# Substitutions in a minibinder against peptide deformylase

The target was peptide deformylase from the Patescibacteria group.

Target sequence: MTSKTVLTSPNAELRVISSEFPKEEFGTKETAAFTRDLIETMRVENGIGIAAPQVGVHKRVIIVDVGNNKPQAFFNPKITSKSFTKIESEEGCLSVPGVFGIVKRHRSVTVTAQNIKGLNETFRAEGLMAIVFQHEIDHLDGILFIDKVTRYTSHPKL

Starting binder: GPVLPFKAIVRVWFRNKDGRWAERTATVTVDPREKEKDDLKFARRLAARIEDPDDRRALQRALREGRDFEVAVRFQM

Computed backbone of the complex, before any changes:
């Protein structure tokens, strides 16, 4: 189990649109090992989410901490519905170190995805989890939070 | 709703003795829905949860000494 190098902006690999995770790769030792390595990478970087393209793998795989330090992998995740209401989210990104900014995100989203066994799941995410899913799914489309920032945040008194 | 703690990056700015701002960054587990009206009580609660003992002690000292401070609780994703 080994953490991966996180690619940082302006590395062009972060802008590649990720491919669908292939059906035949579910249940393989390689997928299990990659998932563990991606989770480890997120933990070493003190993140609550990471997407596969951030480590140079252009497949539609994300990790989300679903609370209480319980990271889970989501394959081929899609947002199928979004709340009308948006909230302001102060976000940072493992691929844009030291930068934080305000992004407007939907307060809640419905997500469909496959789990590590390749089984379909549908669930509603709200608040911080909704923010994390929107942020990580953007990575799969080559979108960084800095593309959506309305204002950058720095030290309040500087 | 349910209380689900998450890892956060805490940035603390405080006045040192010469009046300049010092900055410390640490990881803390927080409930993102938790709000505290008293900024000092909030900062003390967060400080107690900082894992790195040097960072924890630096923040706790600044708070005990009544120095000006700011705390930002941020998430990386």
């Amino acid at each position: 189990m080994t953490s991966k190098t996180v690619l940082t902006s302006p590395n062009a690999e972060l802008r590649v649109i990720s491919s669908e995770f292939p059906k035949e790769e579910f249940g393989t030792k390689e997928t299990a090992a990659f998932t563990r390595d991606l989770i480890e990478t997120m933990r070493v970087e003190n993140g609550i989410g990471i997407a596969a393209p951030q480590v140079g793998v252009h497949k539609r795989v994300i990790i989300v901490d679903v609370g209480n330090n319980k990271p889970q992998a989501f394959f081929n995740p899609k947002i199928t519905s979004k709340s009308f209401t948006k909230i302001e989210s102060e976000e940072g990104c493992l691929s844009v170190p030291g930068v934080f900014g305000i992004v407007k995100r939907h307060r809640s989203v419905t997500v469909t995805a496959q789990n590590i066994k390749g089984l379909n799941e549908t669930f509603r995410a709200e608040g911080l989890m909704a923010i994390v899913f929107q942020h990580e799914i953007d990575h799969l489309d080559g979108i960084l939070f800095i593309d959506k920032v309305t204002r950058y945040t720095s030290h309040p008194k500087l | 709703g349910p209380v689900l703690p998450f890892k956060a990056i805490v940035r603390v700015w405080f006045r040192n003795k010469d009046g300049r701002w010092a900055e410390r960054t640490a990881t803390v587990t927080v409930d993102p829905r938790e709000k505290e009206k008293d900024d000092l009580k909030f900062a003390r609660r967060l400080a107690a949860r900082i894992e790195d003992p040097d960072d924890r002690r630096a923040l706790q000292r600044a708070l005990r000494e009544g120095r000006d401070f700011e705390v930002a609780v941020r998430f990386q994703m």

All structures and outcomes were computed rather than measured, with each effect judged by comparing predicted interfaces.

1. The P5Q and M77Q variant was predicted to bind far more weakly than the starting design. The binder's loop residue P5 had made a backbone hydrogen bond with target N68, while its C-terminal M77 had nestled among target I48, E91, I131, V132 and H135. The candidate could not be placed reliably on the target, and either substitution might have been responsible.

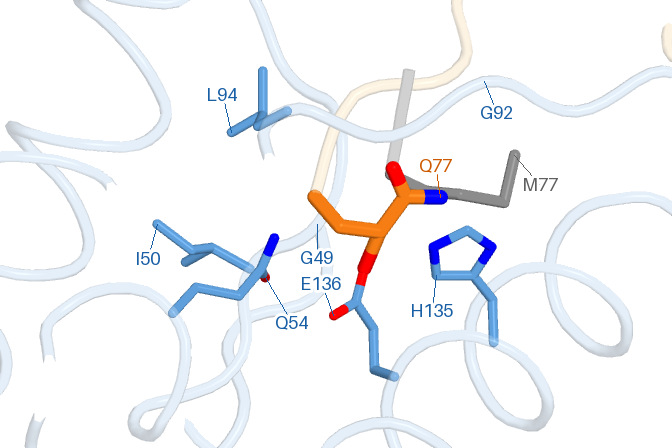
M77Q near target G92, L94 and H135, with the old side chain in gray, the new one in orange and target residues in blue. Here and below, any dashes link polar atoms that lie close in one sampled model; a bond that most other predictions lack is treated as absent in the text.

2. Taking on R74P and Q76L brought a large predicted loss of binding. R74, in the binder's third strand, had formed a salt bridge with target E90, and binder Q76, in the following loop, had rested against target L94 and F100. No dependable complex emerged. Proline removes the charge and tends to disrupt strands, but its effect could not be separated from the leucine's.

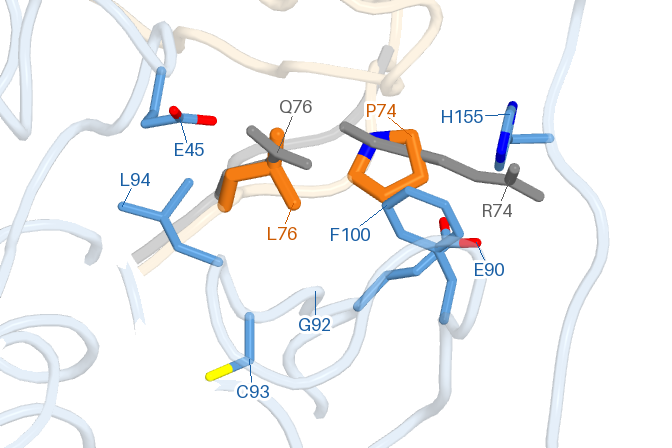
R74P and Q76L with target E45, E90, L94 and F100.

3. Our model suggested that F75V hindered recognition of the target. This residue in the binder's terminal loop had lain against target I48 and L128, its backbone bonded to target G92. With valine the binding mode became uncertain, perhaps because the short side chain could not span the two hydrophobic residues.

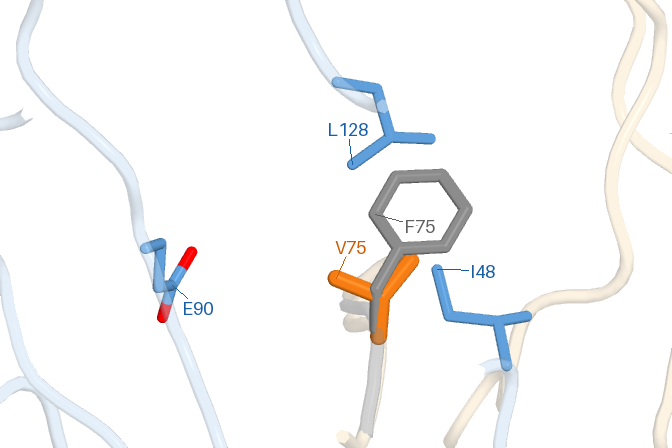
F75V with target I48, E90 and L128.

4. The computed outcome of M77Q alone was a large loss of target engagement. Besides its side-chain packing, the methionine had made backbone hydrogen bonds with target G92, L94 and H135. Glutamine could in principle keep those, yet the candidate found no convincing fit. Its polar amide probably suited the site lined by target I131 and V132 much less than the similarly sized but nonpolar methionine.

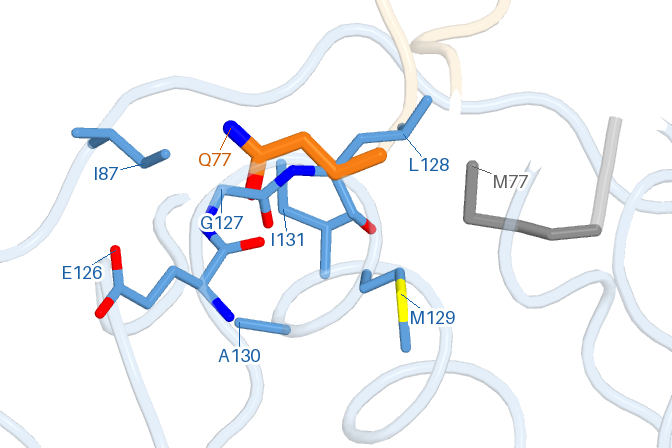
M77Q, laid onto the earlier design's pose, with target L128, M129 and I131.

5. Against the best design so far, still the starting one, F6A was predicted to leave binding about the same. F6, in the binder's first strand, had covered target I48, D65, V66, G67, L128 and M129. Alanine only grazed that patch, and binder P5 stopped packing against target N68. The ring apparently mattered less than its many contacts implied. The substitution was not kept.

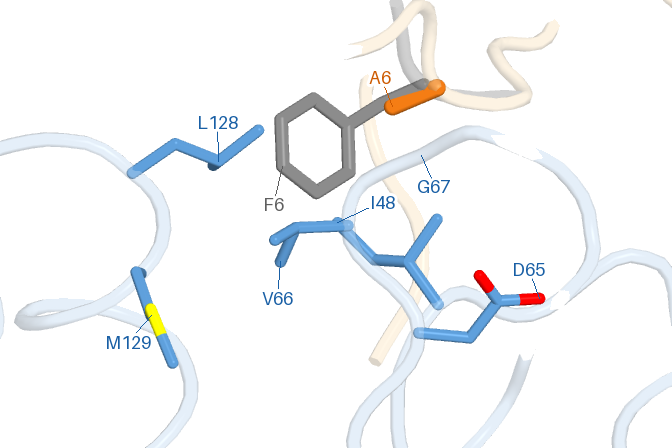
F6A with target I48, V66, L128 and M129.

6. The P32V variant was about equal to the best design so far in predicted binding and was set aside. The binder's loop proline had leaned on target L128, which valine hardly reached, and binder W21 lost its contact with target K157. Neither contact seemed decisive in this setting.

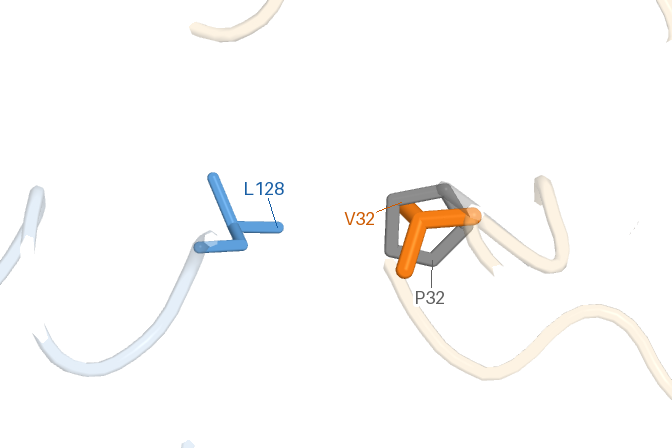
P32V with target L128.

7. When the binder took on K7M and M77K, the modelled result was a large loss of binding. K7, in the binder's first strand, had only brushed target R43, N46 and I48, whereas M77 had been closely surrounded. The candidate had no trustworthy placement. A charge in the methionine's largely nonpolar site was a plausible cause, although neither substitution was tested alone.

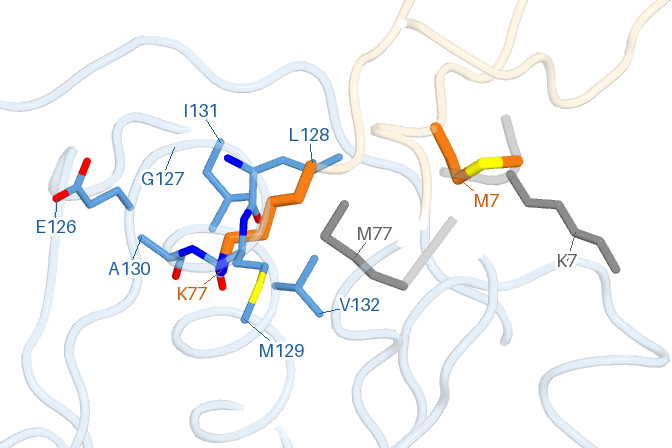
K7M and M77K, laid onto the earlier design's pose, with target L128, I131 and V132.

8. Our model suggested that F6M with R74P severely hindered recognition of the target. The pair replaced the binder's ring beside target I48 and M129 and its arginine beside target E90 and F100, leaving no clear bound arrangement. Since position 6 had tolerated alanine, suspicion fell on the proline, without proof.

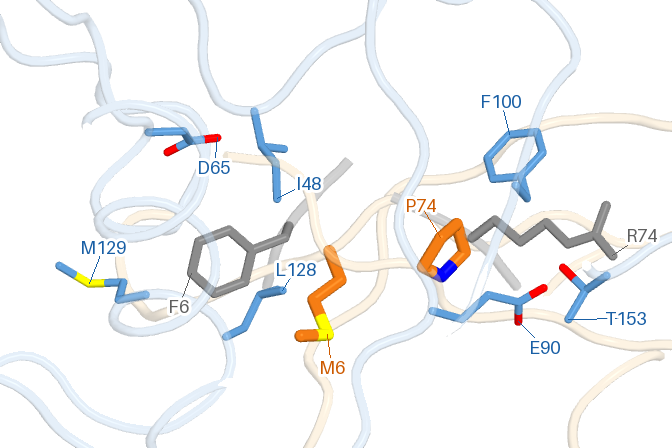
F6M and R74P, laid onto the earlier design's pose, with target I48, E90, F100 and M129.

9. For M77E, the predicted outcome was a large loss of target engagement. The model could not settle on a complex. Glutamate would bring a negative charge to where methionine had touched both hydrophobic side chains and the target's acidic E91, so the cost of burying that charge may have been compounded by repulsion.

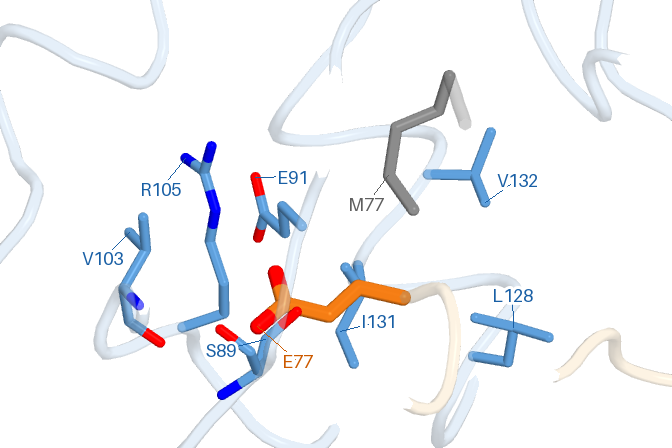
M77E, laid onto the earlier design's pose, with target E91, I131 and V132.

10. Against the best design so far, F6S with R74P was predicted to make a far poorer binder. Serine took the binder's ring away from the patch around target L128, and proline removed the partner of target E90. As with every earlier candidate containing R74P, no reliable fit was found, which again suggested that the third strand needed its arginine, its regular backbone or both.

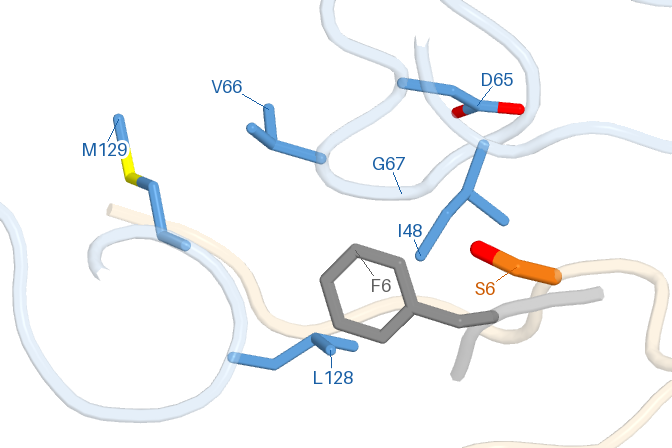
F6S with target I48, V66, L128 and M129.

11. The P5L variant was predicted to be a far stronger binder, and it became the best design so far. Leucine kept the binder loop's backbone-to-backbone hydrogen bond with target N68 and traded proline's packing there for a further hydrogen bond from its own backbone. Proline has no amide hydrogen and restricts the chain's shape, so the gain may have come from freeing the backbone more than from the leucine side chain.

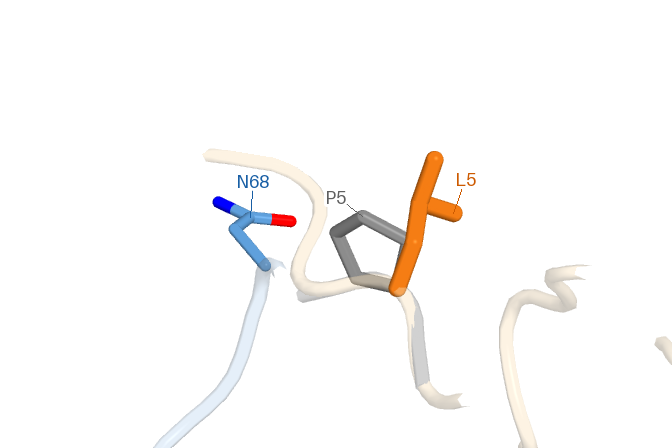
P5L with target N68.

12. Adding K35N to the design carrying P5L resulted in a predicted loss of binding, so the lysine stayed. Neither residue at this binder loop position made lasting contact with the target, and the contacts did not explain the result.

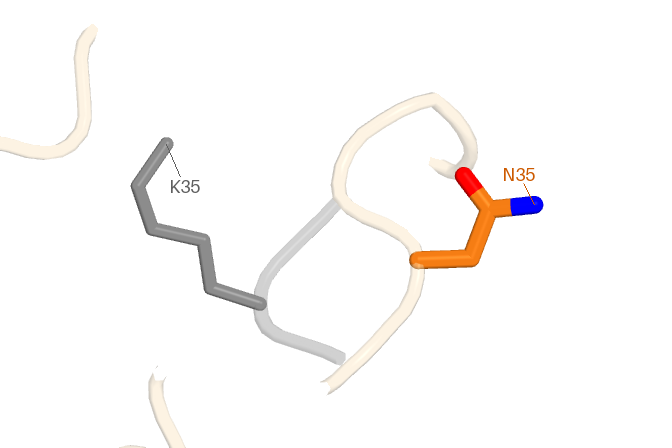
K35N, with the old binder laid onto the new pose and no target residue close enough to draw.

13. Our model suggested that R11F with T27V enhanced recognition of the target, and both were carried forward alongside P5L. In the binder's first strand, R11 had lacked a stable partner, whereas phenylalanine settled against target F100. In the second strand, valine touched target N46 just as threonine had. Binder W21 lost contact with target L158. The new aromatic pairing was an appealing explanation, but the credit belonged to the two substitutions together.

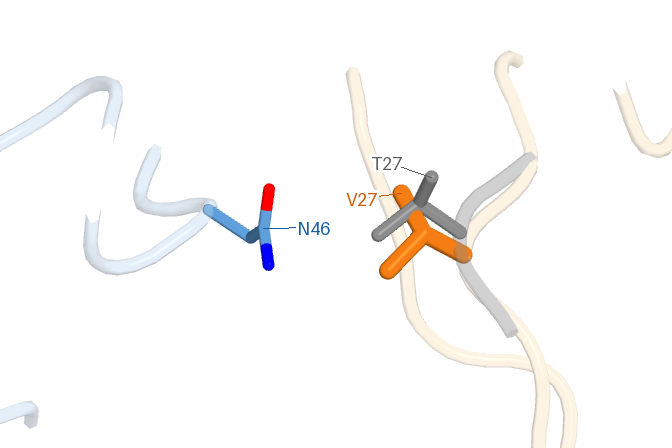
T27V with target N46.

14. The computed outcome of L5F with R74M was a loss of engagement relative to this new best design. Phenylalanine preserved the backbone bonds to target N68. Methionine still lay against target E90 and F100, but gave up the salt bridge to E90 and a hydrogen bond to the backbone of target T153. Binder E70 also lost its salt bridge with target K157. These missing polar interactions may have explained the decline, though L5F could have contributed.

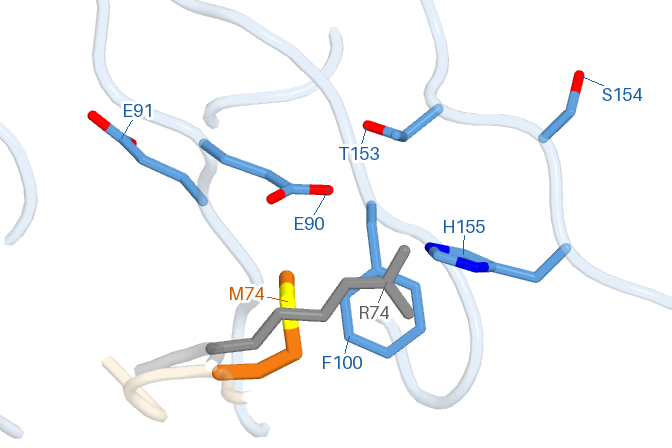
R74M with target E90, F100 and T153.

15. Against the best design so far, R74N with M77L was predicted to leave a far poorer binder. Asparagine retained only the contact with target F100. Leucine kept the backbone bonds to target G92 and L94 and reached I48, but lost the packing with target I131 and V132 and the hydrogen bond to H135. The bridge from binder E70 to target K157 went too. Branched leucine may have fitted less deeply than methionine, but its share of the loss was unknown.

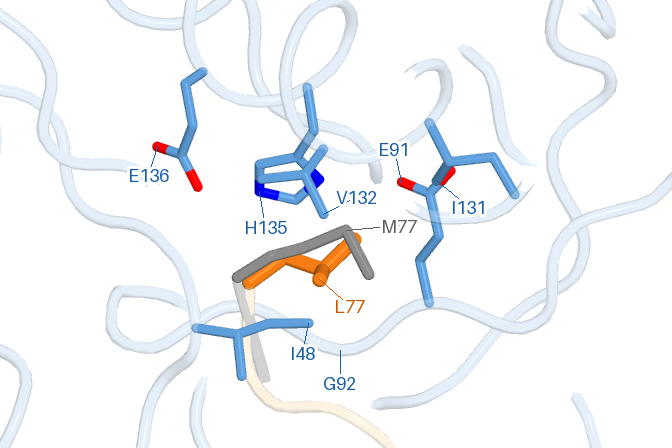
M77L with target I48, I131, V132 and H135.

16. The E23A and M77Q variant was expected to bind far more weakly than the best design so far. E23, in the binder's second strand, had touched target L158, and M77 had sat against target I131, V132 and H135. No credible complex was obtained. This echoed M77Q alone and suggested that the gains elsewhere had not made the methionine dispensable.

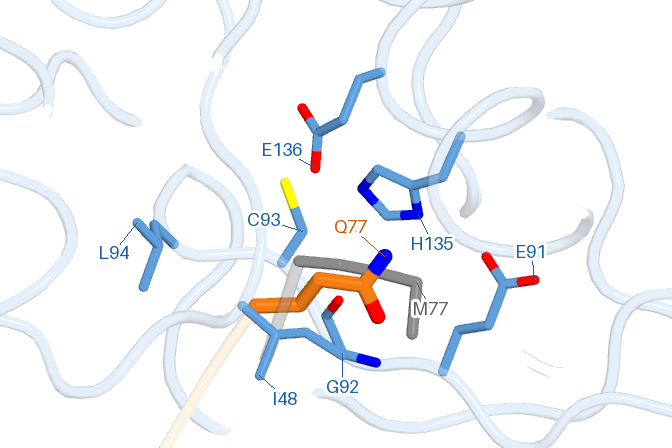
M77Q with target E91, G92, L94 and H135.

17. When the binder took on L4T and P32V, the result was a large predicted loss of binding. At these loop positions, threonine kept leucine's contact with target G67, while valine only skimmed target L128. Binder W13 also parted from target L158. Such modest shifts did not explain so large a drop. P32V had been neutral earlier, but in a different design, so L4T could not be blamed with certainty.

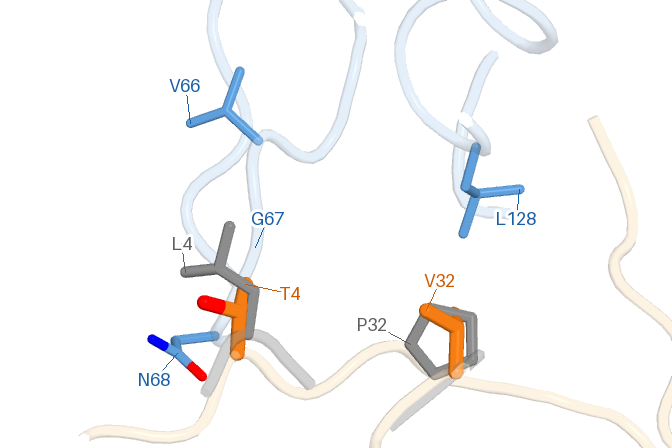
L4T and P32V with target G67, N68 and L128.

18. Our model suggested that F6Y had little effect on recognition of the target, and it was not adopted. Tyrosine stayed against target I48, G67 and L128, exchanging V66 and M129 for D65. Elsewhere, binder Q76 swapped target F100 for C93, binder M77 gained target I48, and binder E23 lost target L158. As with alanine, position 6 appeared tolerant.

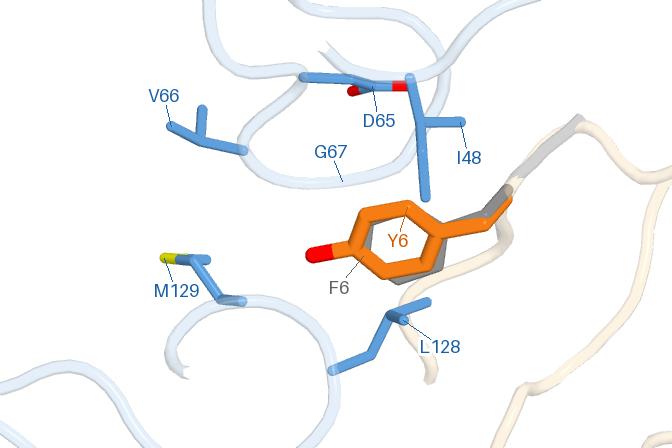
F6Y with target I48, D65, G67 and L128.

19. Against the best design so far, E23F with R74H was predicted to make a poorer binder. Phenylalanine maintained the contact with target L158. Histidine remained beside target E90 and F100 but lacked arginine's salt bridge and its bond to target T153. Binder E70 lost its bridge to target K157, binder F75 its backbone bond to target G92, and binder Q76 its contact with target F100. Histidine was plausibly too short and too weakly charged, although its effect was not isolated.

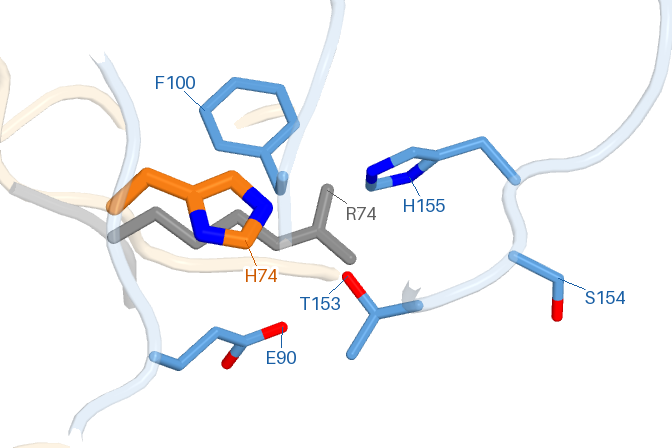
R74H with target E90, F100 and T153.

The best design overall was candidate 13, which carried P5L, R11F and T27V. It was predicted to bind far better than the starting design, and its interface was modelled with confidence.

Final binder: GPVLLFKAIVFVWFRNKDGRWAERTAVVTVDPREKEKDDLKFARRLAARIEDPDDRRALQRALREGRDFEVAVRFQM

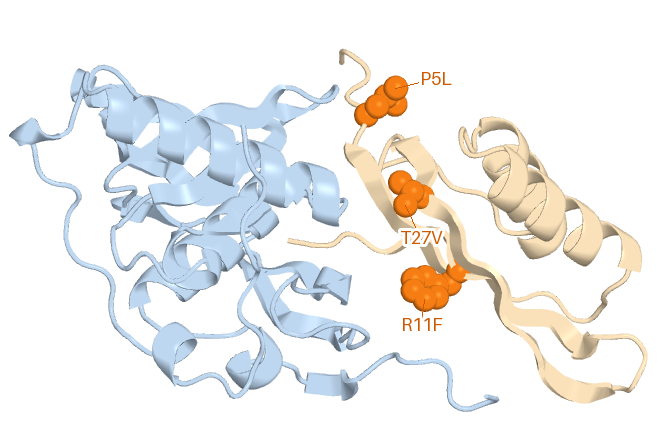
The whole final complex, with the target in pale blue, the binder in pale orange and the side chains that differ from the start as orange spheres.

The predictions favored a binder anchored by its C-terminal segment, with backbone hydrogen bonds to target I48, G92 and L94. Binder position 77 called for methionine, flexible and nonpolar, against target I131, V132 and H135. Position 75 did better with a large aromatic ring than with valine beside target I48 and L128. At position 74, arginine offered the reach and charge to engage target E90 and T153, and every candidate replacing it fared worse, though always with a second substitution present.

Away from that anchor, the predictions favored leucine over proline at binder position 5, probably for backbone bonding to target N68, and the combination of binder F11 and V27 against target F100 and N46. Position 6 accepted either alanine or tyrosine. The changes to avoid were polar or charged residues at position 77, shrinking F75 to valine and, on less direct evidence, replacing R74, especially with proline. K35N and the L4T and P32V pair were also disfavored, for reasons the contacts did not reveal.